Recognition of an AsnC family regulator by an antibody Fv

The target is a bacterial AsnC family transcriptional regulator, or possibly one domain of it: MAQWTFLTNHAHVLMCVAENPNVRLRDVALQVGITERAAQRIVTELEEAGYLEREREGRRNSYRLHTAMPLRHPLDINHRVGELLAIFARPSEGTVAASTDE

The starting Fv has these variable domains: VH: QVQLVQSGAEVKKPGASVKVSCRASGYILKNDFISWVRQAPGQGLEWMGWIYTKPGTTDYSQKLQGRVTMTTDTSTNTVYMELRTLQSDDTAVYYCARMEDPSIGIPRDGDEGVWGQGTTVTVSS VL: DVVMTQSPLSLPVTLGQPASISCRSSQSLVPIIGDASLNWFQQGPGQSPRRLIYKVSDRDSGVPDRFSGSGSGTDFTLKISRVEAEDVGVYYCMQQQHAPYTFGGGTKVEIK

Predicted structure:
Amino acid sequence: MAQWTFLTNHAHVLMCVAENPNVRLRDVALQVGITERAAQRIVTELEEAGYLEREREGRRNSYRLHTAMPLRHPLDINHRVGELLAIFARPSEGTVAASTDE
Amino acid sequence: QVQLVQSGAEVKKPGASVKVSCRASGYILKNDFISWVRQAPGQGLEWMGWIYTKPGTTDYSQKLQGRVTMTTDTSTNTVYMELRTLQSDDTAVYYCARMEDPSIGIPRDGDEGVWGQGTTVTVSS
Amino acid sequence: DVVMTQSPLSLPVTLGQPASISCRSSQSLVPIIGDASLNWFQQGPGQSPRRLIYKVSDRDSGVPDRFSGSGSGTDFTLKISRVEAEDVGVYYCMQQQHAPYTFGGGTKVEIK
């Protein structure tokens, strides 16, 4: 059955990294539903375009994701990566507690 | 030792342009946010914009949009800021600075908070 | 644009005494994702600014622990637990949450 989704796999990879900046590439591939090779290519493309940096820590990578970087499509250019990711963020226990303290 | 070294003072007439250089030493300008901040005589600090040095993505203050251009030259490890159509109220000290933009994930090792020495630009007829 | 309002504008302090600087933003700096980007800078006479605090409360490398930052939402504070002679200068808060990024008007700290 042919499937399409509203977001590209580049966006899906960013979502995985945002949730866990220490995520393994094989777990990214499983979550997105792509091969590890495809996940590696997407991470490299994102890094080359300035959306993330990666550093090796032993056997896995750690990531830094730049949330102020603009979206790329001309229809989206007035919005930032942080806004995109925020659509899918769930309030965490710590986040809610910090914002409601009196 | 990480440093940002800026070009020397400039005196300009209204309507001219100025291009200030900011050369990094002690590290390679790669994956860095370099901001430009100016300070008019006796005044506070004003953010002008940033450049992310790879691939050269920029974000400019709306006030300066259309008059400012920031670029990198990787062969000389240098960032440039050009301000066009100068007016007398552009008289200021112009600083470049390493200023990490908002991010998620592990923090960058060690090198935030470095500012250039400043470049005085005087615009007078 | 987010307006950053500092108080006091001038703060004469006796050596060894605490100092407290307030910074208020015209819009909430509570982030939807990540950490709040509220920074503090010090500019000594004739010098470039230097960053003291980032992410509201994190000290930069080499900044003495007598400096502390706190706050959330729209209200932020820089404290110096015991002012030393080297602490003179103008202190600026800066928000990097909403472009264009903006500084407060500055607080001049001087020894009386």

The site centers on target strand residues Glu53 to Glu55 and Ser62 to His66, and the loop from Thr67 to Pro70. Heavy-chain CDR-H3 makes backbone hydrogen bonds along this stretch, CDR-H2 lies near target Ala49 and Gly50, and light-chain CDR-L1 meets the helix bearing target Leu85 and Ala86. Numbering is sequential along each chain. All structures and outcomes here are model predictions, plausible but untested by experiment.

The first variant changes heavy-chain glutamate 100 to aspartate and isoleucine 104 to histidine. Glu100 forms a salt bridge with target Arg64, while Ile104 rests against target Ala18 and Thr67 and pairs its backbone with Leu65. The variant ranks about level with the start, which remains the incumbent. The shorter Asp100 loses the bridge. His104 keeps the backbone pairing, trades Thr67 for Pro21 and Leu65 packing, and hydrogen-bonds to the Ala18 backbone. Gains and losses may cancel.

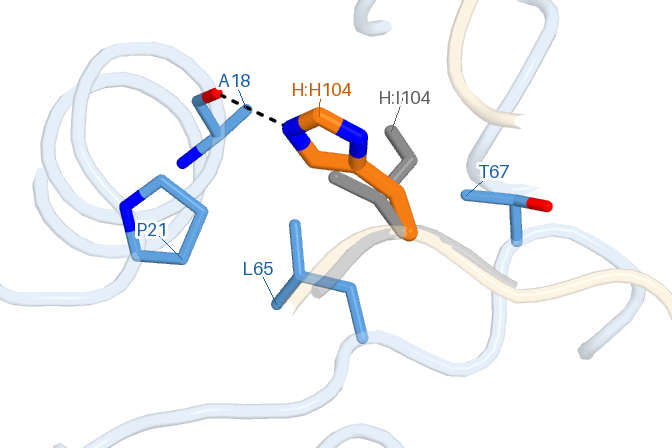
Heavy-chain isoleucine 104 to histidine, with the old side chain gray, the new one orange, and target Ala18, Pro21, Leu65 and Thr67 blue. Throughout, dashed lines are the polar contacts of just the one model drawn; only those that persist from model to model count as bonds in the text.

Another pair changes heavy-chain isoleucine 106 to tyrosine and arginine 108 to lysine. Ile106 touches target Ser62 and makes backbone hydrogen bonds to Tyr63 and Arg64. Arg108 bridges to target Glu53 but lies against the like-charged Arg64. Predicted affinity is higher, and this variant becomes the incumbent. Tyr106 keeps the backbone bonds and spreads over target Glu53 to Glu55 and Ser62 to Arg64, while Lys108 retains only packing on Arg64. A flat ring covering both strand segments is a plausible benefit, though neither change is tested alone.

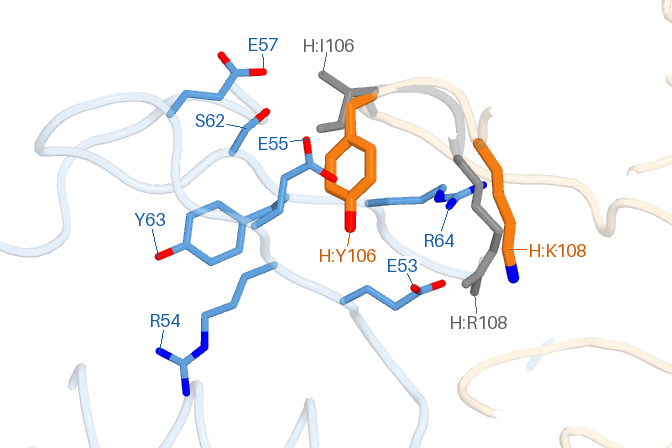
Heavy-chain isoleucine 106 to tyrosine and arginine 108 to lysine, with target Glu53 to Glu55 and Ser62 to Arg64.

Heavy-chain isoleucine 104 to phenylalanine replaces the branched side chain lying against target Ala18 and Thr67. The calculation disfavors it, and Ile104 stays. Like histidine, phenylalanine keeps the backbone pairing and leaves Thr67 for Pro21, but it cannot hydrogen-bond to Ala18. A ring here may need a polar contact to offset the shift.

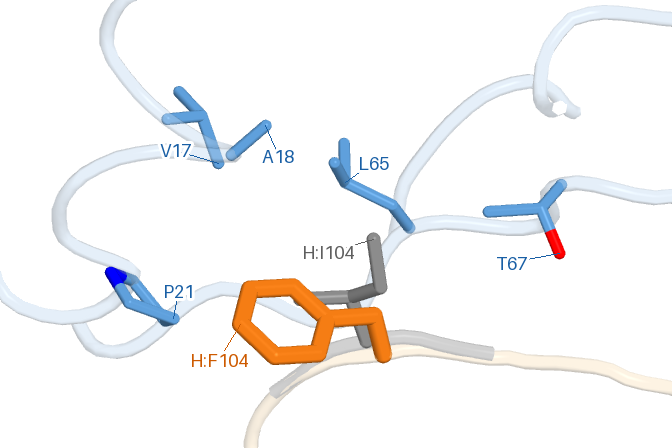
Heavy-chain isoleucine 104 to phenylalanine, with target Ala18, Pro21, Leu65 and Thr67.

Heavy-chain proline 102 to aspartate is combined with proline 107 to tyrosine. Pro102 hydrogen-bonds through its backbone to target Thr67, and Pro107 only grazes target Arg64. The variant ranks lower and is dropped. Asp102 adds hydrogen bonds to the backbone of target Thr67 and Ala68, but Tyr107 finds no steady partner. Heavy-chain Ile104 loses target Ala18, and light-chain Ile33 loses target Leu85. Removing both prolines may loosen the loop enough to outweigh the new bonds.

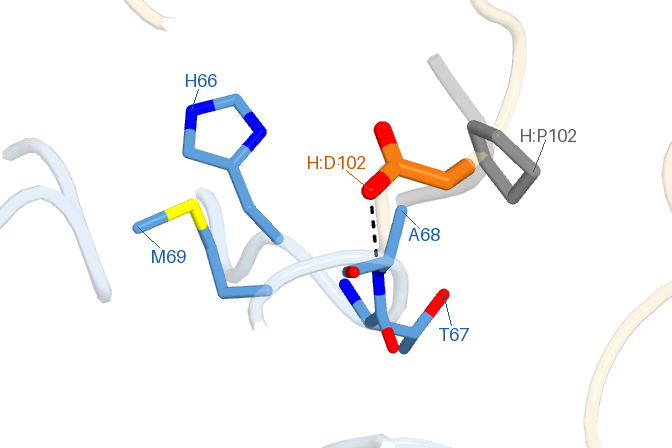
Heavy-chain proline 102 to aspartate, with target His66 to Met69.

In CDR-H2, heavy-chain proline 55 to valine alters a residue that sits against target Ala49. This variant is a better predicted binder and takes over as incumbent. Val55 makes the same contact, but neighboring Lys54 now hydrogen-bonds to the backbone of target Glu47, even as heavy-chain Tyr52 loses target His66. Valine probably frees the backbone to adjust while remaining compact enough to fit.

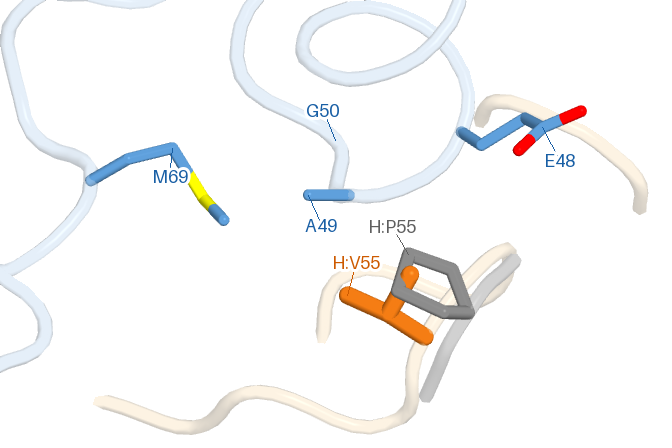
Heavy-chain proline 55 to valine, with target Glu48, Ala49 and Gly50.

Heavy-chain aspartate 59 to glutamine removes the charge from a salt bridge with target Arg80. Predicted affinity is essentially unchanged, and the incumbent keeps Asp59. Gln59 only brushes Arg80, while heavy-chain Tyr52 regains its hydrogen bond to target His66. The bridge may contribute little, as is common where water competes for both charges.

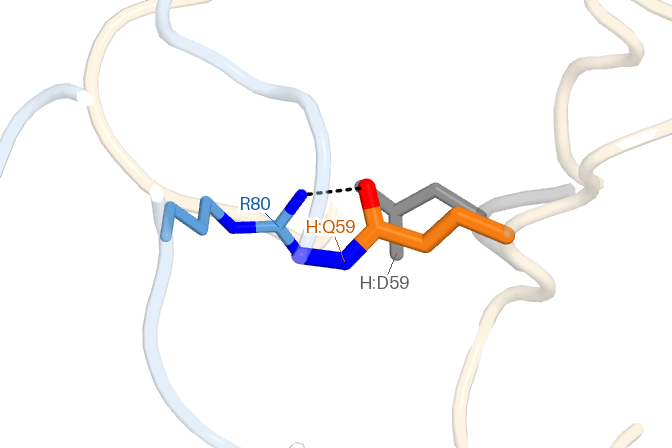
Heavy-chain aspartate 59 to glutamine, with target Arg80.

Heavy-chain valine 55 to phenylalanine enlarges the side chain facing target Ala49. The variant ranks far lower, so valine is retained. Phe55 touches more of the target, from Glu48 to Gly50, but heavy-chain Lys54 loses its bond to target Glu47 and heavy-chain Ile104 loses target Ala18. The bulky ring probably pushes the antibody out of its seat.

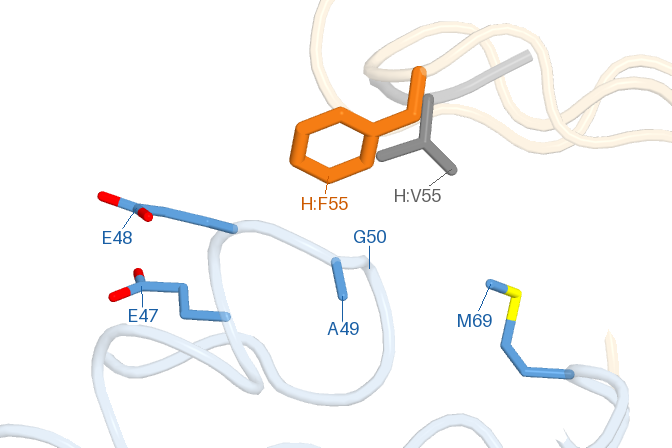
Heavy-chain valine 55 to phenylalanine, with target Glu47 to Gly50.

Light-chain isoleucine 33 to arginine puts a charge in place of a hydrophobic contact with target Leu85. The calculation favors the change, which enters the incumbent. Arg33 leaves Leu85 and hydrogen-bonds to the backbone of target Ala18, while light-chain Ile32 gains packing on target Gly82. The long side chain appears to reach a helix carbonyl, a good partner for a guanidinium group and one that isoleucine cannot engage.

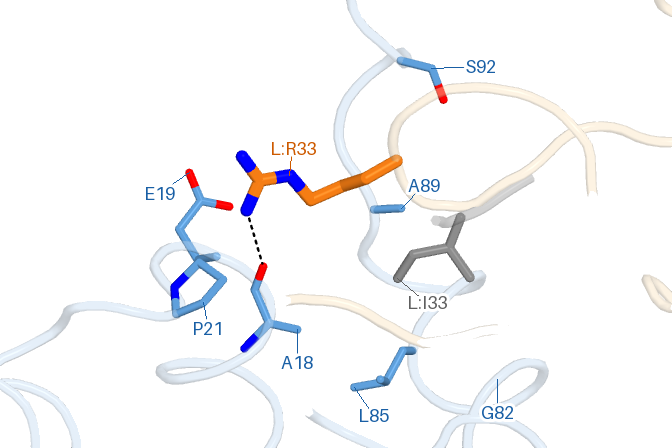
Light-chain isoleucine 33 to arginine, with target Ala18, Glu19, Gly82 and Leu85.

Heavy-chain lysine 108 to tryptophan replaces a residue that, in the current incumbent, bridges to target Glu53 and lies against Arg64. The two rank about equally, and lysine stays. Trp108 keeps only the Arg64 packing. Heavy-chain Asn31 picks up a hydrogen bond to Glu53, while heavy-chain Tyr106 loses its bond to Arg64. A positive charge therefore seems dispensable here.

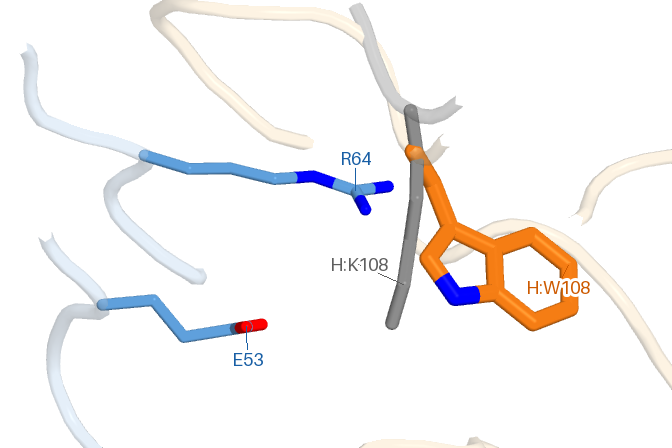
Heavy-chain lysine 108 to tryptophan, with target Glu53 and Arg64.

Heavy-chain tyrosine 52 to phenylalanine is paired with light-chain isoleucine 32 to glutamate. Tyr52 packs against target Gly50 and Met69 and hydrogen-bonds to His66, and Ile32 touches target Gly82 and Ala86. The calculation has no clear preference, so the incumbent stands. Phe52 packs against the same residues, now without the hydrogen bond, and Glu32 keeps the isoleucine's partners. Heavy-chain Lys54 loses target Glu47, while light-chain Tyr101 gains a bond to target Arg80. The Tyr52 hydroxyl appears unnecessary, although compensation within the variant is possible.

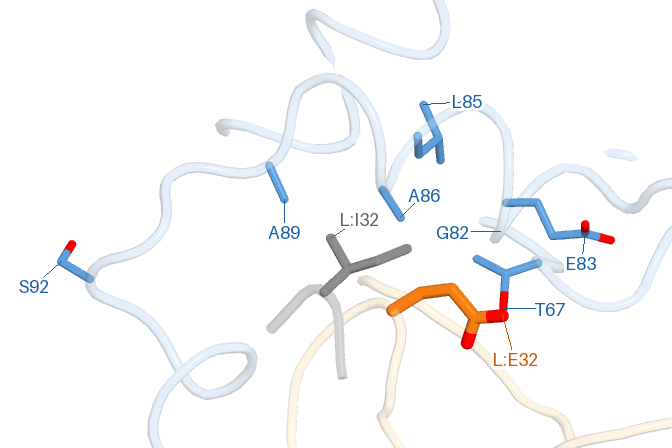
Light-chain isoleucine 32 to glutamate, with target Gly82, Leu85 and Ala86.

Heavy-chain tyrosine 52 to glutamine substitutes a flexible amide for the ring that meets target Gly50, His66 and Met69. The result is a poorer predicted binder and is not kept. Gln52 retains only Met69. Glycine leaves backbone exposed, and a flat ring probably covers that surface better than glutamine can.

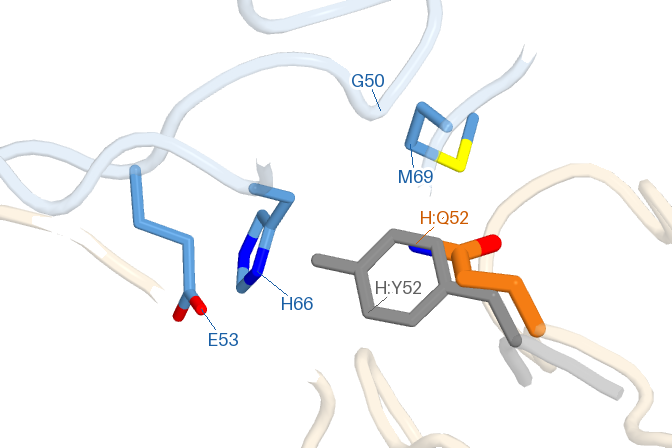
Heavy-chain tyrosine 52 to glutamine, with target Gly50, His66 and Met69.

Heavy-chain proline 107 to serine comes with glycine 110 to serine. Pro107 makes only glancing contact with target Arg64, and Gly110 has no steady target partner. Predicted affinity is higher, and both changes carry forward. Neither serine adds a contact, though heavy-chain Lys108 now packs against target Glu53 and lies near the charge of Arg64. The contacts do not explain the gain, which may reflect loop conformation.

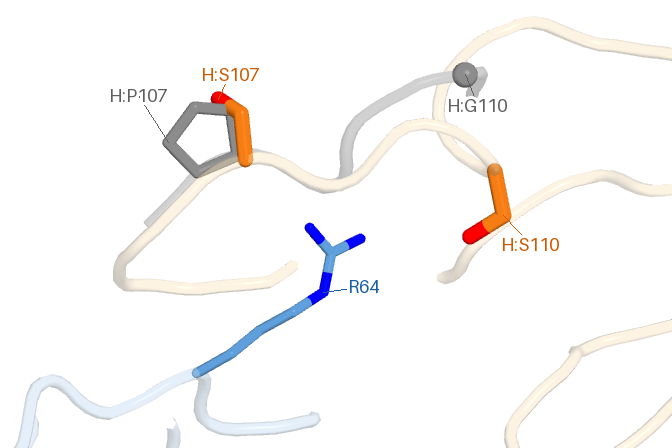
Heavy-chain proline 107 to serine and glycine 110 to serine, with target Arg64.

Heavy-chain tyrosine 106 to serine is combined with serine 107 to threonine. Tyr106 covers both target strand segments, whereas Ser107 just reaches target Arg64. This variant ranks lower and is set aside. Ser106 loses the broad packing and the backbone bonds, and Thr107 merely skims target Glu55 and Glu57. Heavy-chain Asp101 also loses its hold on target Thr67 and Ala68. Loss of the ring is the likelier cause, though it is not isolated.

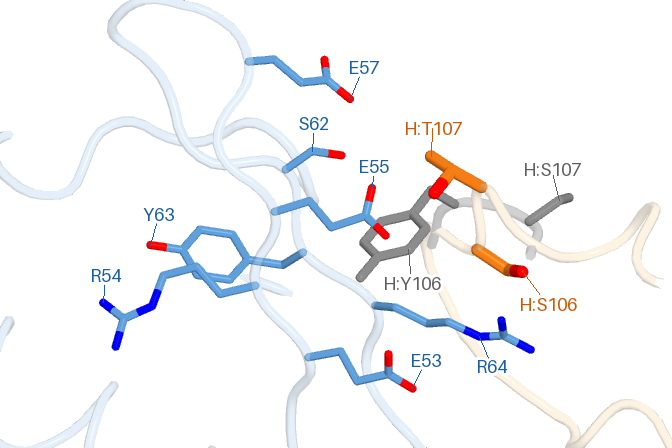
Heavy-chain tyrosine 106 to serine and serine 107 to threonine, with target Glu53 to Glu55, Glu57 and Ser62 to Arg64.

Heavy-chain lysine 54 to tyrosine replaces the hydrogen-bond donor to the backbone of target Glu47. The calculation strongly disfavors it, and Lys54 remains. No reliable bound arrangement emerges, so new contacts cannot be assigned. A slender, positive side chain may suit this acidic end of the target helix better than a rigid ring.

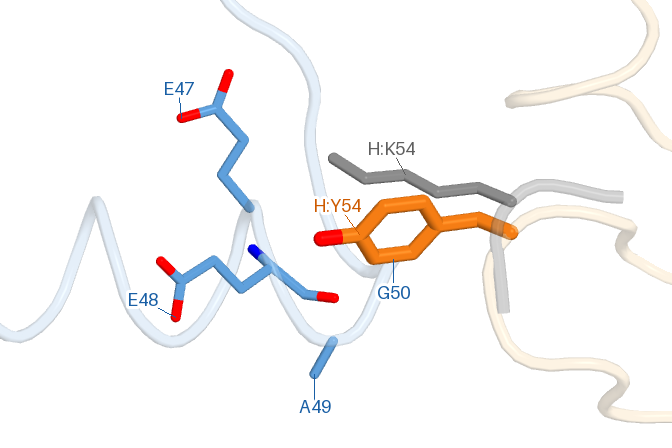
Heavy-chain lysine 54 to tyrosine, laid onto the earlier design's pose, with target Glu47 to Gly50.

Heavy-chain tyrosine 52 to serine shortens the side chain resting on target Gly50 and Met69. Predicted affinity is far lower, and the incumbent is unchanged. Ser52 has no steady contact, and heavy-chain Asp101 again loses target Thr67 and Ala68. The progression from phenylalanine through glutamine to serine suggests that the ring matters more than hydrogen bonding, perhaps also by supporting neighboring contacts.

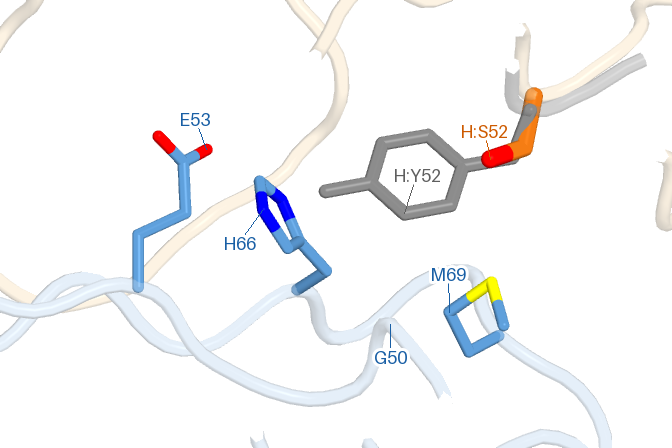
Heavy-chain tyrosine 52 to serine, with target Gly50, His66 and Met69.

The best design carries heavy-chain Val55, Tyr106, Ser107, Lys108 and Ser110, with light-chain Arg33. It ranks far higher than the start, and its interface is predicted with confidence. Its sequences are: VH: QVQLVQSGAEVKKPGASVKVSCRASGYILKNDFISWVRQAPGQGLEWMGWIYTKVGTTDYSQKLQGRVTMTTDTSTNTVYMELRTLQSDDTAVYYCARMEDPSIGYSKDSDEGVWGQGTTVTVSS VL: DVVMTQSPLSLPVTLGQPASISCRSSQSLVPIRGDASLNWFQQGPGQSPRRLIYKVSDRDSGVPDRFSGSGSGTDFTLKISRVEAEDVGVYYCMQQQHAPYTFGGGTKVEIK

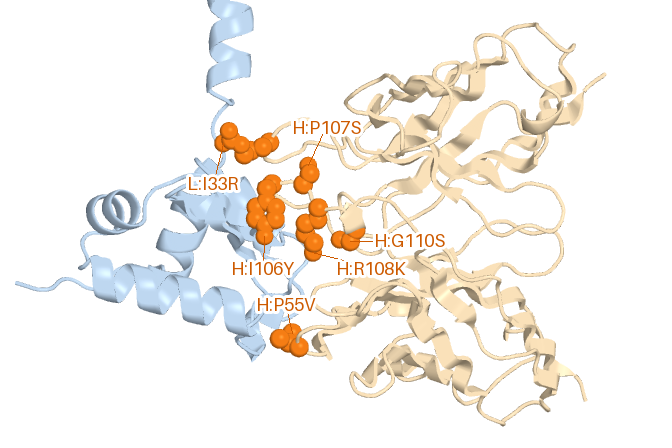
The final complex, with the target pale blue, the antibody pale orange, and side chains that differ from the start as orange spheres.

The predictions favor a binder whose CDR-H3 backbone, at heavy-chain positions 102, 104 and 106, pairs with target Thr67, Leu65 and Tyr63. They favor an aromatic ring at heavy-chain 52 over target Gly50 and Met69, and probably another at 106 across the strands. Compact aliphatic side chains suit heavy-chain 55, against target Ala49, and 104, against Ala18 and Thr67. Long, positive donors suit the target backbone, with heavy-chain Lys54 reaching Glu47 and light-chain Arg33 reaching Ala18 and, in the final model, Glu19. The serines at heavy-chain 107 and 110 are favored as a pair, while the salt bridges from heavy-chain 59 and 108 appear replaceable.

On the heavy chain, the calculation argues against bulky rings at 54 and 55, phenylalanine at 104, and loss of the ring at 52. With less certainty, because the changes come in pairs, it also argues against shrinking 106 or combining Asp102 with Tyr107.